Scientist: The target is a bacterial arginine repressor, with this sequence: MEEHTRLRKNERQQHVLNIVSAGNVGSQDQIVEMLAKHGFAATQASVSRDLDELEITKVNGRYVRVANAAAGMPYGNIFIGTAGDSLTVVKCGAGLASALAVKIDAANLDGIVGTIAGDDTIFIAVTGKSVQKRVNRGLRELFDV

The starting design is a 63-residue minibinder: SRRARFRRRLARLLVRAAMIGGIPLEELLEEVREAMREFFPRWSEEEVEELLREITRRYRAAQ

Structure prediction before any mutation:
């Protein structure tokens, strides 16, 4: 019982991170709407608690991690998201993705198959969920997020 | 085009990772569809399906 509830909460919170990192929402109601599209029945109150637990706040109409808001980042606001078991997605400031990808490549994190940088988005391919978790931890340490 | 080049590069990378990780095609396609919906909502469904077709072609050619 508690294990299943904890796993669902973790999954919902990962989706909240992905939603805010995409940068297409500006309210908790929009986050609730997006969660519903992914099969999560959530209330505004539960989303509010998720944002608090994830240390996400709203600055200038956009959701950011508190650490990023305070740190003054050279790559803009960095979010690390996931897609399934094979993909880590990093969002950054517009036009900064190529520079950020060079930084990630230079870190030589174990388990990265490769990266593709867009304008504000980096896709990082990994071989499975356990590798993804290790890579995500390394990225968080690299960028202090 | 720039988007077509991005699609081809992304498909190649994802297939290579899936081959190394032993990830079945069906699961890979589902993950990519979810990622594109979540992170690139302005891509049309047609553009996403084109990416999925490129992945499928490359995956099957790599087996």
């Amino acid at each position: 019982m508690e294990e299943h509830t904890r796993l669902r909460k973790n999954e919902r919170q990962q989706h909240v991170l992905n939603i805010v990192s995409a940068g297409n929402v500006g309210s908790q109601d929009q986050i609730v709407e997006m969660l519903a599209k992914h099969g999560f029945a959530a209330t505004q109150a539960s989303v509010s608690r998720d944002l608090d637990e994830l240390e996400i706040t709203k600055v200038n109409g956009r959701y950011v991690r508190v650490a990023n808001a305070a740190a003054g980042m050279p790559y803009g606001n960095i979010f690390i998201g996931t897609a399934g078991d094979s993909l880590t997605v990093v969002k950054c400031g517009a036009g900064l993705a190529s520079a950020l990808a060079v930084k990630i490549d230079a870190a030589n994190l174990d388990g990265i198959v490769g990266t593709i940088a867009g304008d504000d988005t980096i896709f990082i391919a990994v071989t499975g969920k356990s590798v993804q978790k290790r890579v995500n931890r390394g990225l968080r340490e690299l960028f202090d997020v | 085009s720039r988007r077509a080049r991005f699609r081809r590069r992304l498909a190649r990378l994802l297939v290579r990772a899936a081959m190394i990780g032993g990830i079945p095609l069906e699961e890979l396609l589902e993950e990519v569809r979810e990622a594109m919906r979540e992170f690139f909502p302005r891509w049309s469904e047609e553009e996403v399906e084109e990416l999925l077709r490129e992945i499928t072609r490359r995956y099957r050619a790599a087996q």

Where do they meet?

Colleague: The binder's first helix lies across the target's strands, around V113 to I116, F123 and A125. Its second helix reaches the target's G84 to S86 loop, V89 and the helical residue N18. All structures and changes in binding here are computed predictions, not measurements.

Scientist: What does R42E do, in the loop after the binder's second helix?

Colleague: It ranks about the same. Neither side chain keeps contact with the target, which probably explains why reversing the charge matters so little. Binder F39 picks up target F79 and G81, but the starting sequence remains the working design.

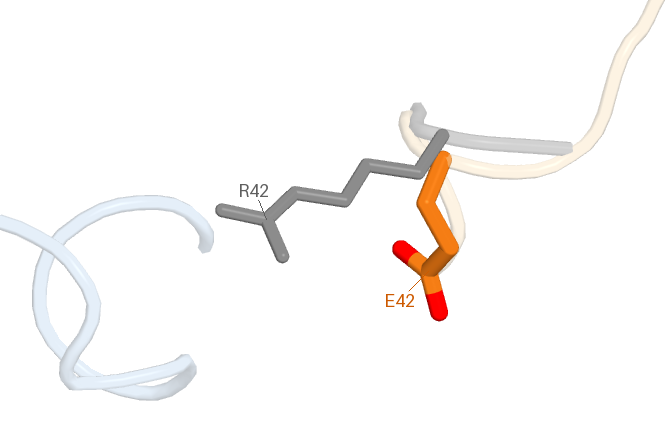
R42E, with no target residue near enough to draw; close-ups show the old side chain in gray, the new one in orange and target residues in blue. Only one of the repeated predictions is pictured each time, with dashes for its possible hydrogen bonds; a bond that most other predictions lack is treated as absent in the text.

Scientist: And L13Q, in the first helix?

Colleague: That ranks far worse. L13 rests on the target's V113, G114, T115, I116 and A125, and with glutamine there is no reliable model of the complex. Burying a polar amide against this largely nonpolar surface is probably costly.

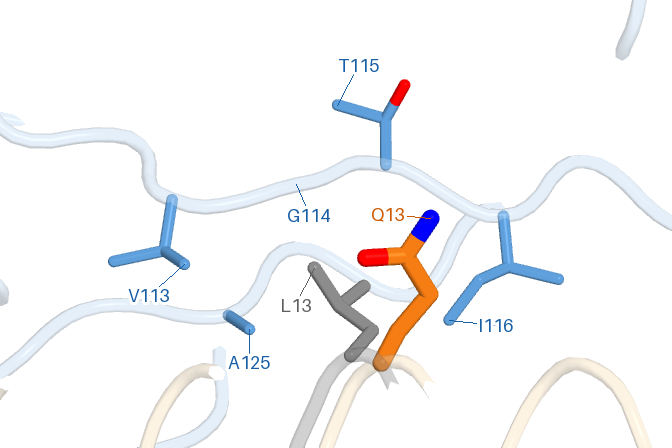
L13Q beside target V113 to I116 and A125.

Scientist: How does E31K fare, in the second helix?

Colleague: It is predicted to diminish binding sharply. E31 sits against target G84 and hydrogen-bonds to S86 and the backbone of D85. Lysine might seem a better neighbor for the acidic D85, but it cannot accept hydrogen bonds, and the binder's placement becomes uncertain.

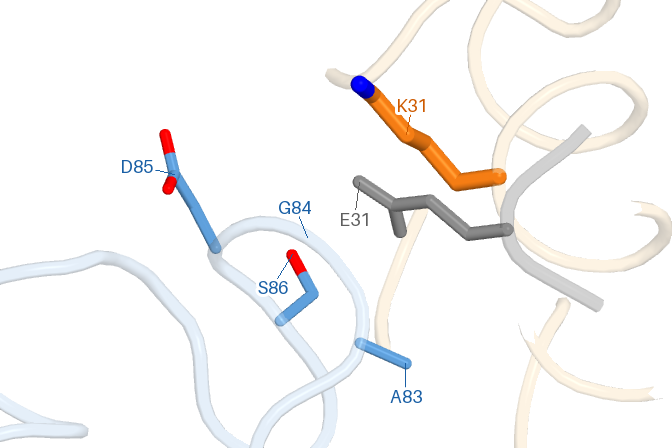
E31K at the target's A83 to S86 segment.

Scientist: What about E31R?

Colleague: It also comes out far behind, with no dependable pose. Arginine likewise replaces an acceptor with a long, positively charged donor, which this loop seems to accommodate poorly.

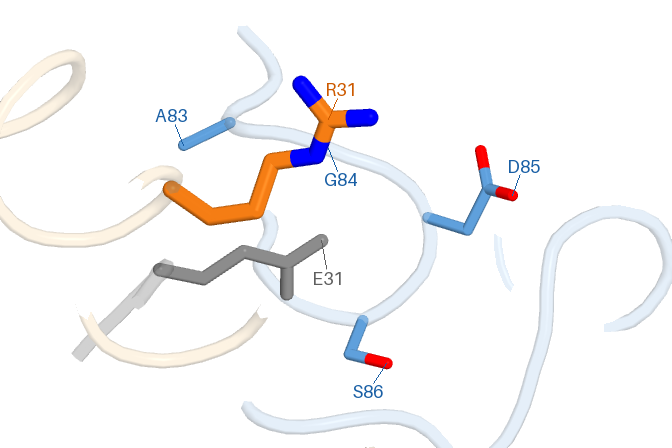
E31R alongside target A83, G84, D85 and S86.

Scientist: And E31N?

Colleague: The ranking is essentially unchanged, so it is not kept. Asparagine loses glutamate's hydrogen bonds but fits against target A83 and G84, and it removes a negative charge near D85. Those effects may cancel. Neither the charge nor those particular bonds appears indispensable.

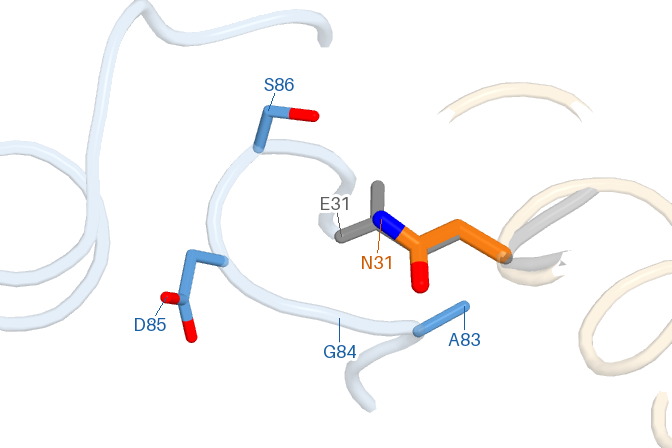
E31N next to target residues A83 to S86.

Scientist: What happens with L13V?

Colleague: It comes out level, and the working design keeps leucine. Valine holds on to target G114 and I116 while giving up V113, T115 and A125. Taken with the glutamine variant, this suggests that nonpolar character matters more here than reach.

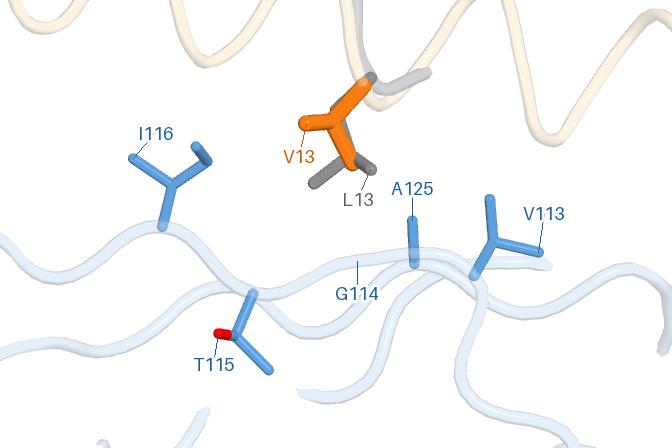
L13V with target V113 to I116 and A125.

Scientist: How about R9Y, a turn earlier in that helix?

Colleague: It ranks worse. R9 leans on target I116, whereas the tyrosine variant has no trustworthy placement. A rigid ring may fit less readily than a flexible arginine, though the contacts leave the cause open.

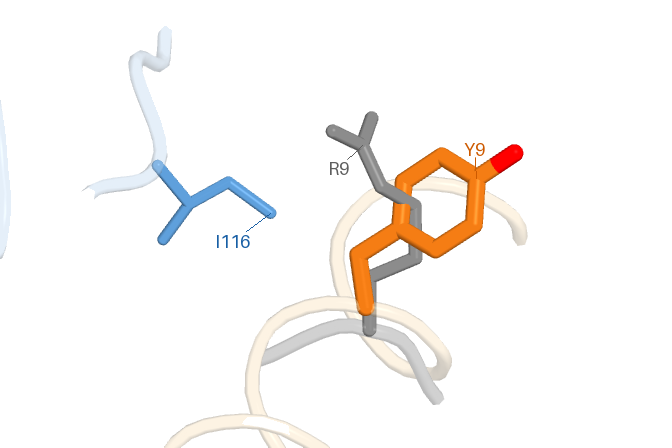
R9Y near target I116.

Scientist: And its neighbor, with L10A?

Colleague: That is predicted to boost binding, and it becomes the working design. Leucine contacts target F123, while alanine only grazes I116. Elsewhere, binder F6 gains target A117, binder A35 gains F123, and binder F39 gains F79. Removing bulk may let both helices settle more closely.

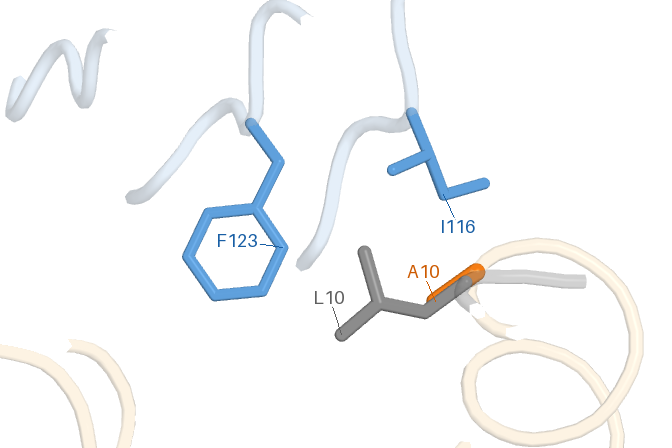
L10A with target I116 and F123.

Scientist: What does R16L do, farther along the first helix?

Colleague: The variant comes out behind. R16 only brushes target V113 in the working design, and leucine makes fuller contact, so the contacts don't explain the loss. Extra hydrophobic packing is no guarantee of a better prediction.

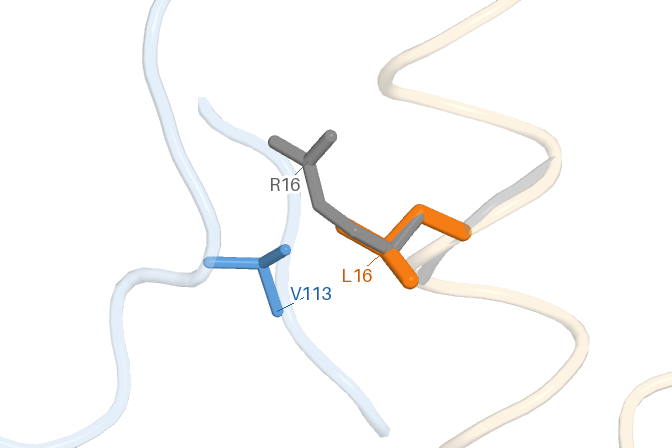
R16L beside target V113.

Scientist: What about E31G?

Colleague: It ranks worse. Glycine loses the hydrogen bonds to the target's D85 backbone and S86, and hardly reaches A83 and G84. New contacts from binder A17 to target A125 and binder I23 to target S86 do not compensate. Since asparagine is tolerated, the cost may lie in lost packing or a floppier helix.

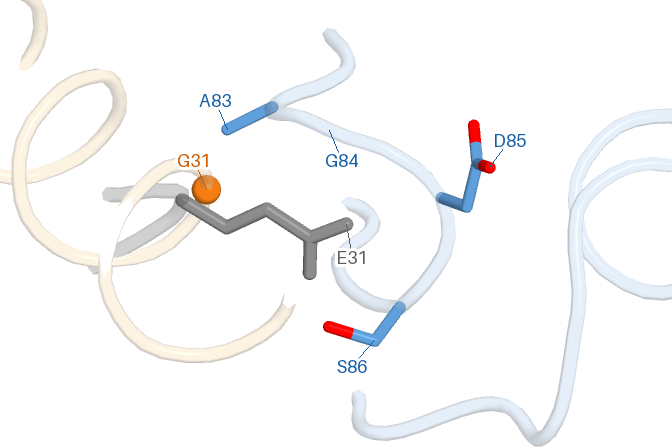
E31G at target residues A83 to S86.

Scientist: And the pair L14A/E31K, one in each helix?

Colleague: Together they rank far worse, and the complex cannot be modelled with confidence. L14 only skims target L87 and A125, while E31 holds the target's loop. E31K alone causes a large drop in the starting design, so it could account for this, but the effect of L14A is unknown.

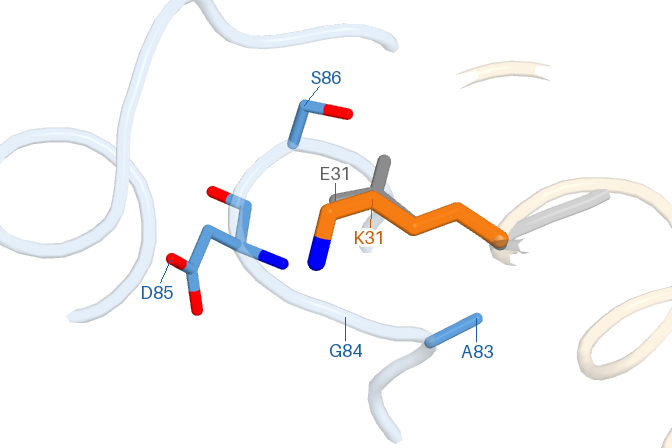
E31K from the L14A/E31K variant, with target A83 to S86.

Scientist: How does F6Y/I20M do, toward opposite ends of the first helix?

Colleague: The prediction puts it far behind. Tyrosine retains phenylalanine's contacts with target I116, A117 and G118 but loses F123. Methionine meets V113 and T127, just as isoleucine does. The added hydroxyl may disturb the ring's fit, but neither mutation is tested alone.

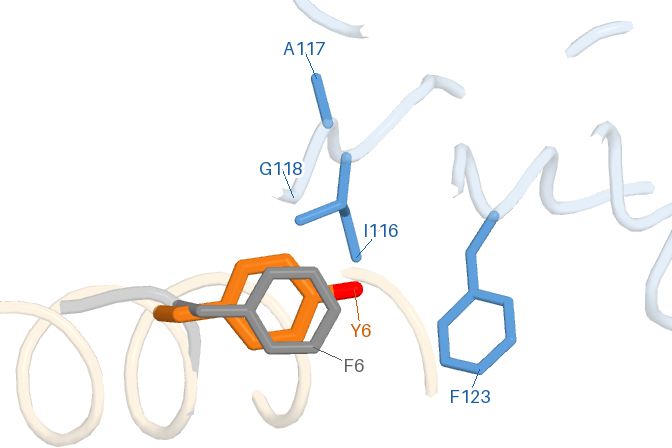
F6Y from the F6Y/I20M variant, with target I116, A117, G118 and F123.

Scientist: What about F40Q, just past the second helix?

Colleague: It ranks far better and joins L10A in the working design. Phenylalanine touches target T121 and F123, and glutamine keeps only T121. A slimmer, polar side chain may suit the threonine's surroundings, but the contacts alone don't explain so large a gain.

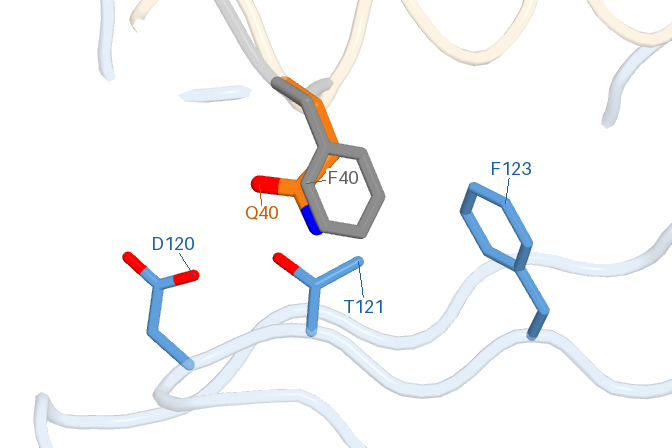
F40Q near target D120, T121 and F123.

Scientist: And G21H, at the end of the first helix?

Colleague: That is predicted to diminish binding greatly. Glycine lightly touches target T127, and histidine leaves no convincing pose. There may be no room for a ring, or the helix end may need a backbone shape that glycine adopts most easily.

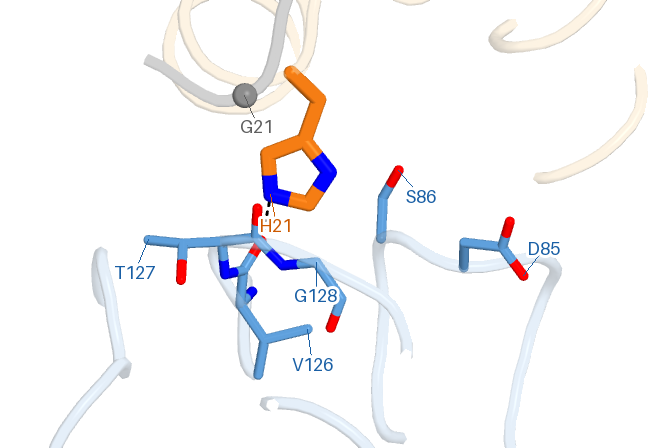
G21H among target D85, S86, V126, T127 and G128.

Scientist: What does A17V do, one turn back?

Colleague: It makes no real difference to the ranking, so alanine stays. Valine extends the contact with target V113 to A125, V126 and T127. Binder L14 also gains target L87, while binder E31 loses A83. The extra bulk appears to fit without adding a net benefit.

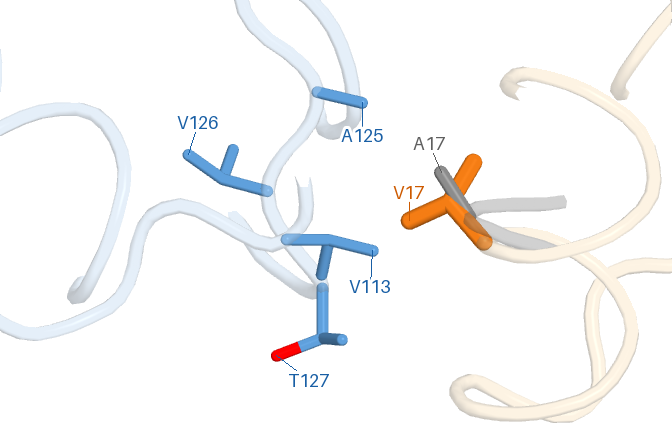
A17V with target V113, A125, V126 and T127.

Scientist: How about V32A, in the second helix?

Colleague: It comes out ahead and is carried forward. Neither residue makes lasting contact with the target, so the effect is probably indirect, perhaps through alanine's preference for helices or a shift in helix packing. Binder L14 and E31 now both touch target L87, and E31 trades its hydrogen bond to the D85 backbone for one to the L87 backbone.

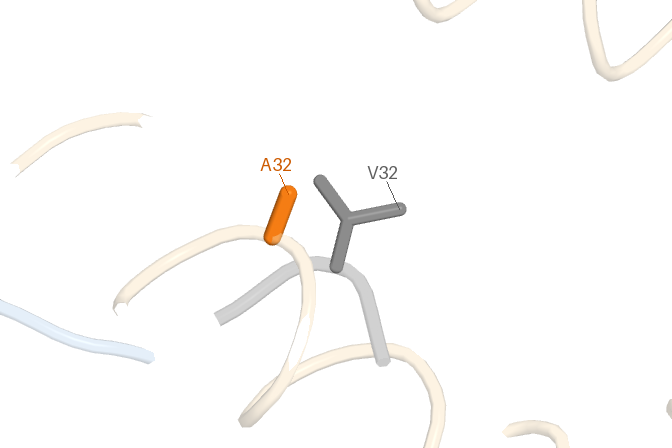
V32A, with no target residue close enough to draw.

Scientist: And L13V/E38R?

Colleague: The pair ranks better and enters the working design. Valine again narrows leucine's footprint to target G114 and I116. E38 only grazes target H15 and N18, whereas R38 forms a backbone hydrogen bond with N18. Binder R9 gains a hydrogen bond to the target's T115 backbone, and binder A10 and A17 settle against I116 and A125, respectively. Binder L14, I20 and F39 each lose some packing. L13V alone is neutral, but in the starting design, so neither mutation can take sole credit here.

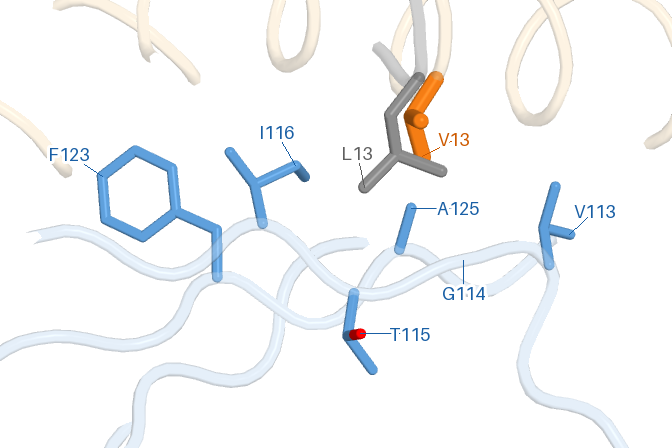
L13V from the L13V/E38R variant, with target V113 to I116, F123 and A125.

Scientist: Which design is best overall?

Colleague: That last one, L10A/L13V/V32A/E38R/F40Q. It ranks far better than the start, and its interface is predicted with confidence. Its sequence is: SRRARFRRRAARVLVRAAMIGGIPLEELLEEAREAMRRFQPRWSEEEVEELLREITRRYRAAQ

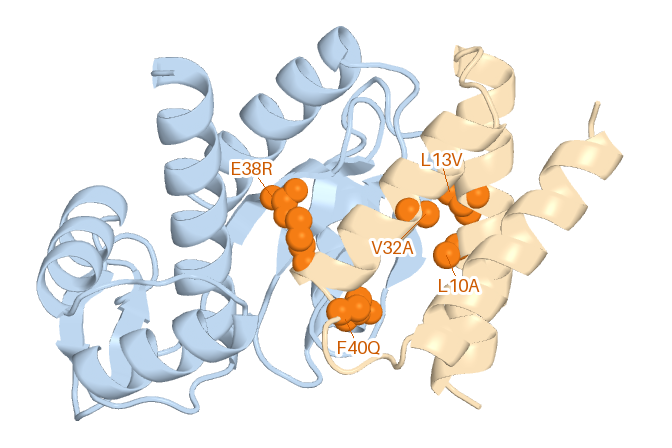
The final complex, with the target in pale blue, the binder in pale orange and the side chains that differ from the start as orange spheres.

Scientist: So what does this target want from a binder?

Colleague: The predictions favor a mostly nonpolar first helix lying on the target's strands. Binder F6 covers target I116 to G118 and F123, a small alanine suits position 10, and leucine or valine suits 13. Binder A17 and I20 continue that face toward target T127, with arginines retained at 9 and 16 and glycine at 21.

On the second helix, the models favor glutamate at 31, hydrogen-bonding to target S86 and L87, with asparagine tolerated in the starting design. Alanine is preferred at 32. Binder A35 and M36 cover target F123, R38 meets N18, F39 rests on V89 and K91, and Q40 hydrogen-bonds to T121.

The predictions argue against glutamine at 13, lysine, arginine or glycine at 31, tyrosine at 9, leucine at 16, histidine at 21 and the F6Y/I20M pair. They also favor shedding hydrophobic bulk at 10 and 40, even though the larger residues touch target F123.